Q: What are the starting sequences, and how does the binder sit?

A: The target is a Flavobacteriaceae outer membrane protein with a beta-barrel domain: MKNILLFLFGLFYATTFAQTHYAGQYSLGLNYGFVNSGTNYNINVQKLIGNKFFGMRADLDLLKQDYSLAFFGATKYQGNFNSKRVGIAATYSLEKVIPHPFYLQLYIGGIYSNEDLKNFDLPEGAMPSYNRNNFGAYGGTELEFVLFPALSFTGGLKYQNIFKSTIDKEIIFGQVGIKINF

The starting binder is a 74-residue miniprotein: DEIELNAEVDYDEELNTIVIRVQADDLSEEALAAIRALFEELAEERPGAKLNIVLFPENGFFYQRPKKLKLKKV

This is the structural model for those sequences.
């Protein structure tokens, strides 16, 4: 009994280490995020370039947020703020600092955001509803826990600075999800 | 004689809108009066300027960087 359990643990442990990241590897990530007053959905693709430490990623982030708005007086109004953001970043892995089956990655890049603000029942003189595009910068961290050769759990923190956004000029939020390596 | 808010002031030139992002717990009647006075001062040079007061929670999952805004009491 005990020897069988040790064998199975050893086999599982060995398969966990068999999926080291490598140069040229592609990844597809799917994440769910927690932002102030809302949620985030993320899809990203990544390629390790030249070696296993450096790469590039592209992110698609959807943010759905409900903000409270005020005007002169005690009445509070609701605004729906939805954004679609596309980012491209350089990535760097800190694999020497953290042991397998964990991988830690940093990324930094530029981001482009389409922002849609819908205000309801606002008084005259309040800011109108709008749809527009804004440019920004973004970056973050990603911790990967490898389950199987091609599948990992991920968690991380993301910072976005959308330079001219009325609502989300600077935000930080967390994401969790899965990563498929191939 | 001033009040201090966790807030920031911004101007959206495209929408001609003065934006004040403030923590919701800081928004009192005194704060609103001070904000009104600030808006009127800023709007003197901006005909048709609009106002948007965006409220964010003090204890969100991840804090915004704290900012301080000092306003005269009204």
């Amino acid at each position: 009994m005990k020897n069988i359990l040790l064998f199975l643990f050893g086999l599982f442990y060995a398969t966990t280490f068999a999926q080291t990241h490598y140069a040229g590897q592609y990844s597809l990530g799917l994440n769910y995020g927690f932002v102030n007053s809302g949620t985030n959905y993320n899809i990203n693709v990544q390629k390790l370039i030249g070696n296993k430490f450096f790469g590039m990623r592209a992110d698609l982030d959807l943010l759905k947020q409900d903000y409270s708005l005020a005007f002169f007086g005690a009445t509070k109004y609701q605004g729906n703020f939805n954004s679609k953001r596309v980012g491209i970043a350089a990535t760097y892995s800190l694999e020497k600092v953290i042991p397998h089956p964990f991988y830690l990655q940093l990324y930094i890049g530029g981001i482009y955001s389409n922002e849609d603000l819908k205000n309801f029942d606002l008084p005259e003189g309040a800011m109108p509803s709008y749809n527009r595009n804004n440019f920004g910068a973004y970056g973050g961290t990603e911790l990967e826990f490898v389950l199987f050769p091609a599948l990992s759990f991920t968690g991380g923190l993301k910072y976005q600075n959308i330079f001219k956004s009325t609502i989300d000029k600077e935000i930080i939020f967390g994401q969790v999800g899965i990563k498929i390596n191939f | 004689d001033e009040i201090e808010l966790n807030a920031e002031v911004d101007y959206d030139e495209e929408l001609n809108t003065i934006v004040i992002r403030v923590q919701a717990d800081d928004l009192s009647e005194e704060a609103l009066a001070a904000i009104r006075a600030l808006f009127e001062e800023l709007a003197e040079e901006r005909p048709g300027a609009k106002l948007n007061i965006v409220l964010f929670p003090e204890n969100g999952f991840f804090y915004q960087r704290p900012k301080k805004l000092k306003l005269k009491k009204v």

All structures and outcomes here are unverified computed predictions. The binder's third strand pairs with the target's backbone at S68 and A70. Binder D12 and E14 form salt bridges with target R132, while binder F62 rests on target L157 and I172 to G174.

Q: How does predicted affinity change with D12E in the binder's first strand?

A: It falls. Aspartate bridged to target R132 and hydrogen-bonded to T166. Glutamate keeps the charge but reaches further, and this candidate has no reliable pose to explain the loss.

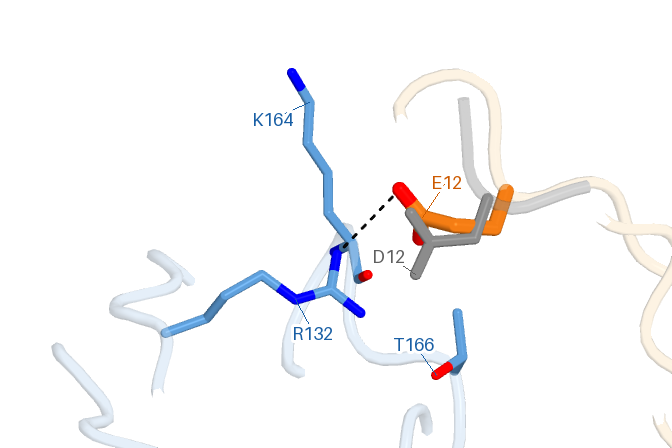
D12E beside target R132, K164 and T166, with the old side chain gray, the new one orange and target residues blue. Throughout, dashed lines are the polar contacts of just the one model drawn; some don't hold up in repeat predictions, and the text doesn't count them.

Q: Would D12N, F56H and F61I leave binding unaffected?

A: No, predicted binding rises, making this the current lead. Neutral N12 gives up the salt bridge but hydrogen-bonds to target K164's backbone. In the third strand, H56 packs against target Y67, where phenylalanine had no steady contact. Loop residue I61 only grazes target N36. No single swap can take the credit.

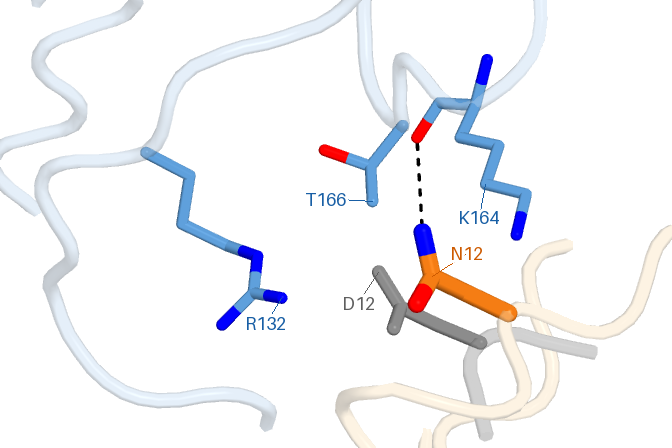
D12N with target R132, K164 and T166.

Q: What impact does the loop swap Y63P have on binding strength?

A: Predicted strength increases, and the swap is kept. Tyrosine skimmed target N36 and proline skims I172, so direct contact explains little. Proline may stiffen the loop around binder F62, which now also reaches target G174.

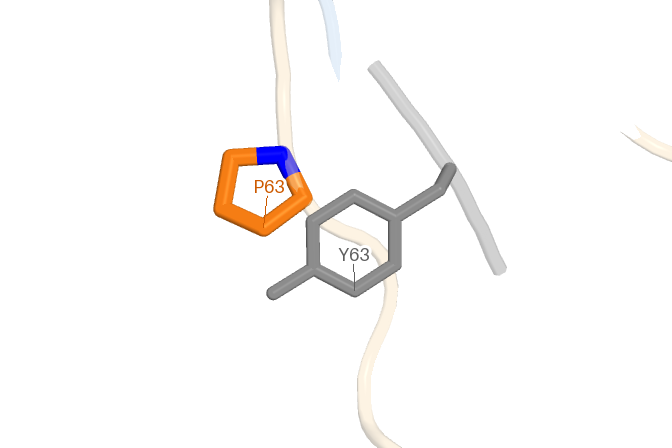
Y63P, with the old binder laid onto the new pose and no target residue close enough to draw.

Q: Is a candidate with N12D, A31E, K50M and L55Y better, worse or the same?

A: It is predicted to be better, and all four carry forward. D12 recovers its bridge to target R132. Y55 keeps leucine's backbone bond to target S68 and its packing against S68 and K76, now with a broad ring. Helix position 31 makes no steady contact either way, and M50 loses most of lysine's contact with target G125 to P128.

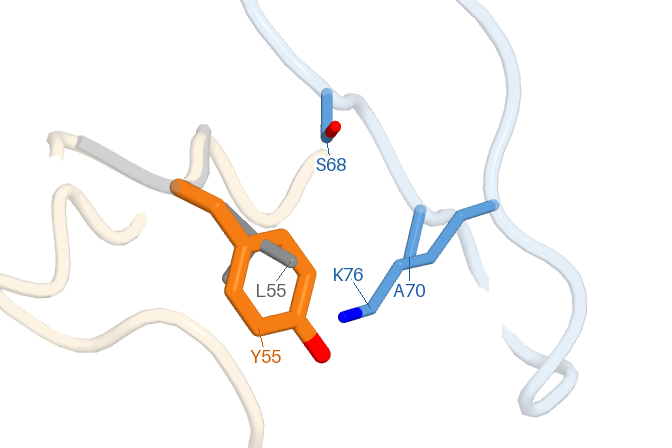
L55Y with target S68, A70 and K76.

Q: Which way does affinity move with N52D, I61Y and F62S?

A: Sharply downward in the prediction. Binder F62 covered target F34, L157 and I172 to G174, a greasy patch that small, polar serine cannot fill. That is the likeliest cause, although Y61 picks up target F34. Strand position 52 still meets target F71.

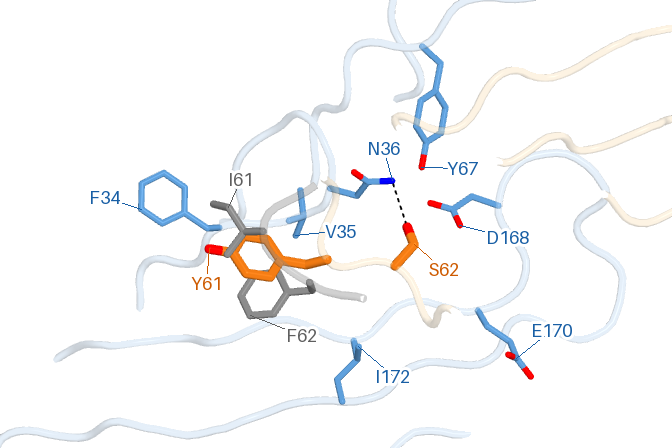
F62S and I61Y, with the old binder laid onto the new pose, near target F34, N36 and I172.

Q: Does a candidate with N52D, Y55L, G60S and P63Y retain less affinity than the current lead?

A: Yes, far less is predicted. Binder positions 61 and 62 lose their backbone bonds to target N36, suggesting that the loop shifts. Y63 now leans on N36, while S60, like glycine, only brushes it. L55 keeps tyrosine's partners, and position 52 moves from target F71 to M127.

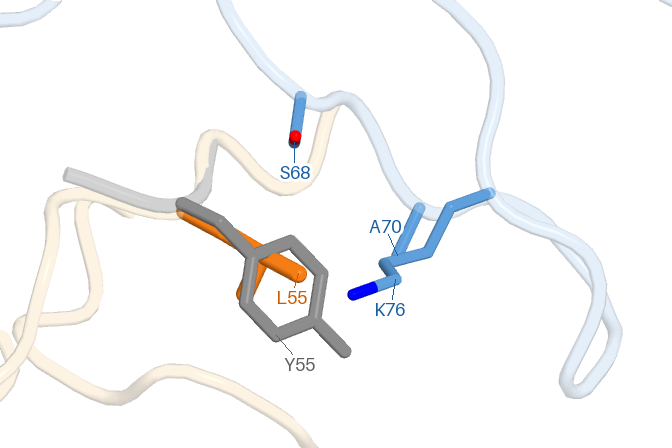
Y55L with target S68, A70 and K76.

Q: Describe the change in affinity from E14R, E40S and I53M.

A: Predicted affinity falls. Loop residue 14 trades its salt bridge for a positive charge beside target R132, a repulsion that may outweigh new hydrogen bonds to target N133 and N134. Helix position 40 loses a faint touch on target F72, and M53 keeps isoleucine's contacts with target A70.

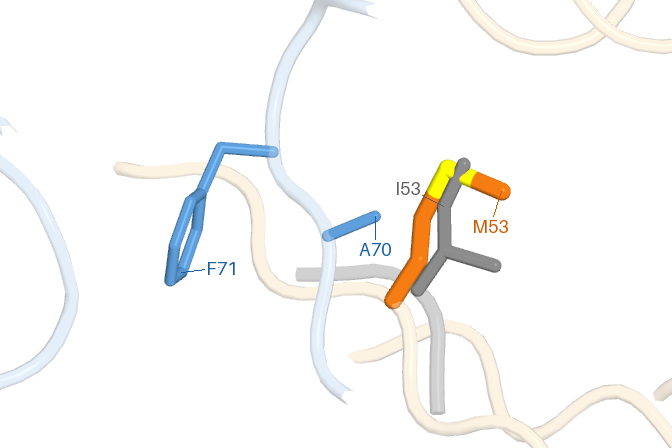
I53M with target A70 and F71.

Q: Is binding indifferent to Y55H?

A: No, it is expected to drop. Histidine keeps the same contacts with target S68 and K76, so these don't explain the loss. Tyrosine's larger ring may cover the site better. Elsewhere, binder D12 and R21 stop packing against target T166.

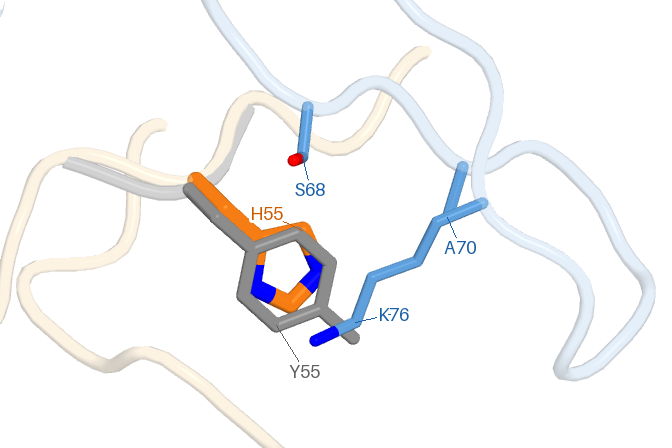
Y55H with target S68, A70 and K76.

Q: What do D12H, E14Y, R36I and F62L do to binding strength?

A: Predicted strength decreases greatly. The swaps remove both acids facing target R132, the helix arginine bonded to target F72's backbone, and the ring on the greasy patch. No dependable pose emerges, so the new contacts are unknown.

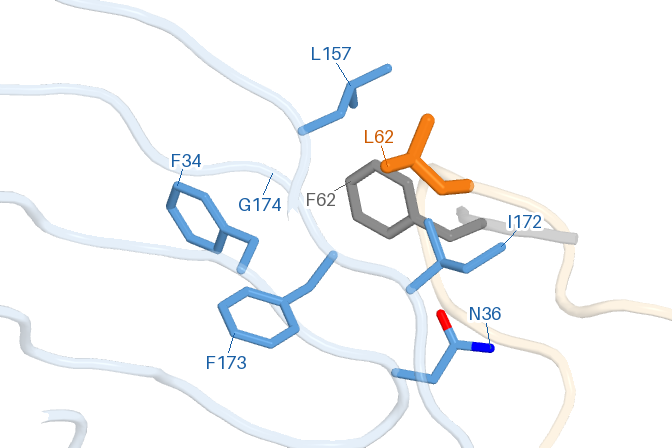
F62L with target F34, L157, I172 and F173.

Q: How do F39W, L51A and H56L compare with the current lead?

A: They are predicted to be worse. Strand residue L51 nestled against target F71 and F72, which alanine is almost too short to reach. L56 keeps target Y67 but loses D168 and cannot make histidine's hydrogen bond to the I167 backbone. Either loss could matter. In the helix, W39 still meets target F72.

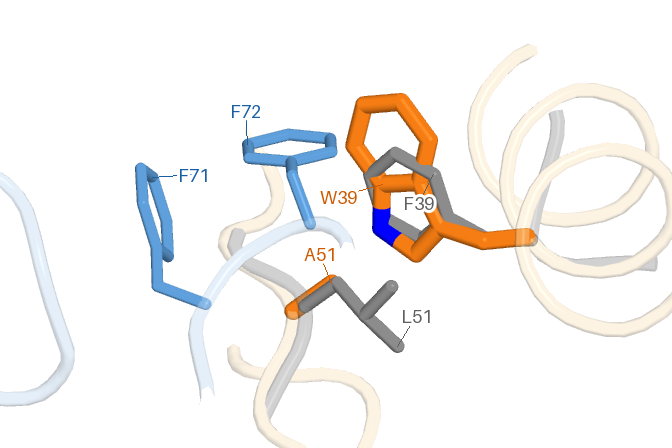
L51A and F39W with target F71 and F72.

Q: Where does affinity go with E14K, Y55K and I61L?

A: Downward, by prediction. Both lysines face like charges, binder K14 at target R132 in place of a salt bridge, and binder K55 at target K76 in place of tyrosine's packing. Repulsion is a plausible cause. L61 preserves the backbone bond to target N36.

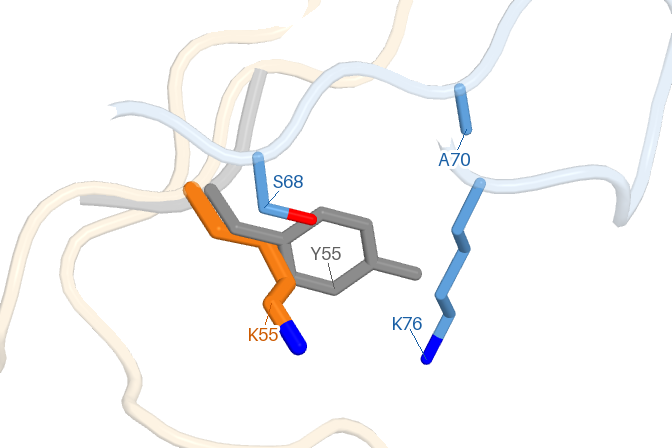
Y55K with target S68, A70 and K76.

Q: Does a candidate with D12E, I53L and F62L hold less affinity?

A: Yes, much less in the prediction. Here E12 keeps aspartate's contacts, and L53 keeps isoleucine's. L62 retains only target F173 from phenylalanine's broad footprint, suggesting that hydrophobicity without the ring's size and shape is not enough.

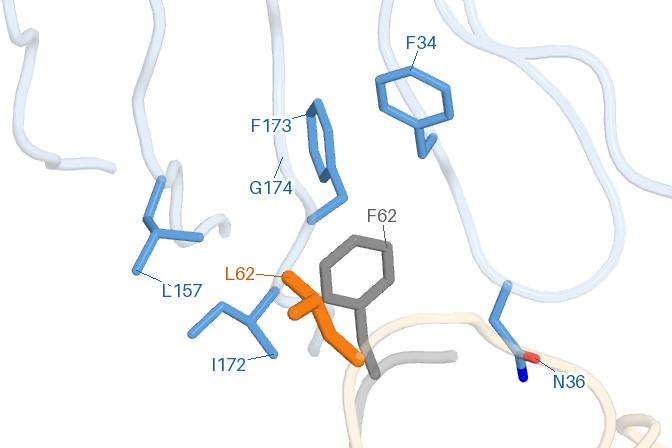
F62L with target F34, N36, L157 and F173.

Q: How does affinity respond to M50K, R65P and P66F?

A: Predicted affinity rises, giving a new lead. Loop position 65 exchanges a salt bridge with target E170 for proline packing against E170 and I172, and binder Q64 gains a hydrogen bond to I172's backbone. The loop may simply seat better. K50 meets target G125, where methionine grazed A126, and position 66 still has no steady contact.

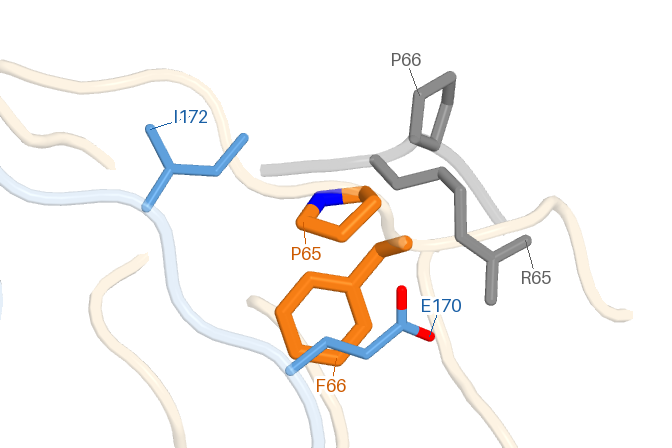
R65P and P66F with target E170 and I172.

Q: Would D10E, L15Y, V54I and Q64M leave binding unaffected?

A: Essentially yes, as modelled, so the current lead stays. In the first strand, E10 adds a salt bridge to target K169, and loop residue Y15 adds a hydrogen bond to target N131's backbone. M64 gives up target I172 for N36, perhaps offsetting those gains. I54 keeps valine's partners.

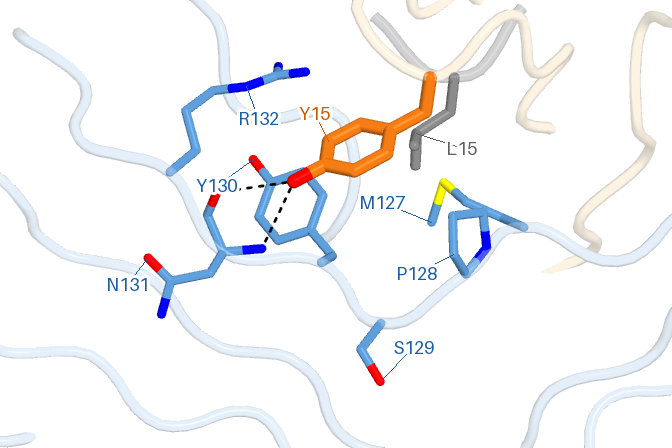
L15Y with target M127, P128, Y130, N131 and R132.

Q: What is the impact of D12V, R21T and I53N?

A: Predicted binding strength decreases steeply. V12 can neither bridge to target R132 nor hydrogen-bond to T166. In the second strand, short T21 loses arginine's bond to the T166 backbone. Polar N53 keeps its backbone bond to target A70 but stops packing there. Any of these could contribute.

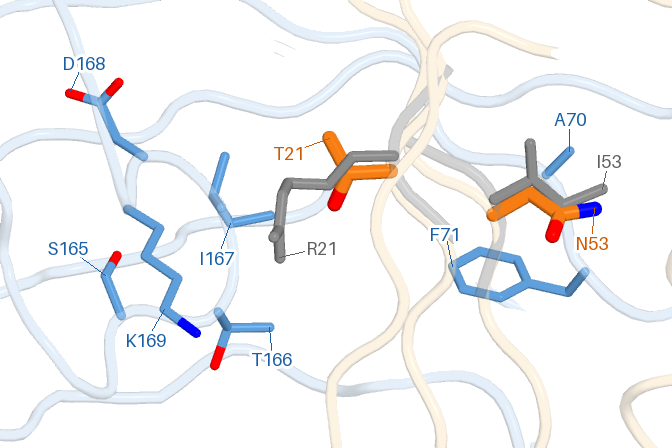
I53N and R21T with target A70, F71, T166 and I167.

Q: Which design comes out best?

A: The lead formed by M50K, R65P and P66F, predicted to bind far better than the start: DEIELNAEVDYDEELNTIVIRVQADDLSEEELAAIRALFEELAEERPGAKLNIVYHPENGIFPQPFKKLKLKKV

Its net changes are A31E, L55Y, F56H, F61I, Y63P, R65P and P66F.

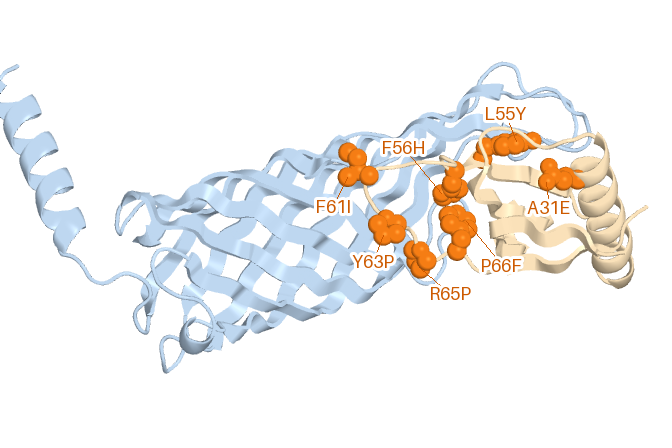
The final complex, with the target pale blue, the binder pale orange and side chains changed from the start as orange spheres.

Q: What does this target want from a binder?

A: The predictions favor a strand paired with target S68 and A70, carrying hydrophobic side chains at binder positions 51, 53 and 54. Single swaps support tyrosine over histidine at 55 and proline over tyrosine at 63.

The remaining evidence comes mostly from combined swaps. It favors phenylalanine at 62 on the greasy patch, histidine at 56, proline at 65, and arginine at 21 reaching target T166. Near target R132, it favors glutamate at 14 and aspartate at 12, though asparagine also appears there in an improved candidate. The changes to avoid are shrinking positions 51 or 62, lengthening 12, and placing positive charges beside target R132 or K76.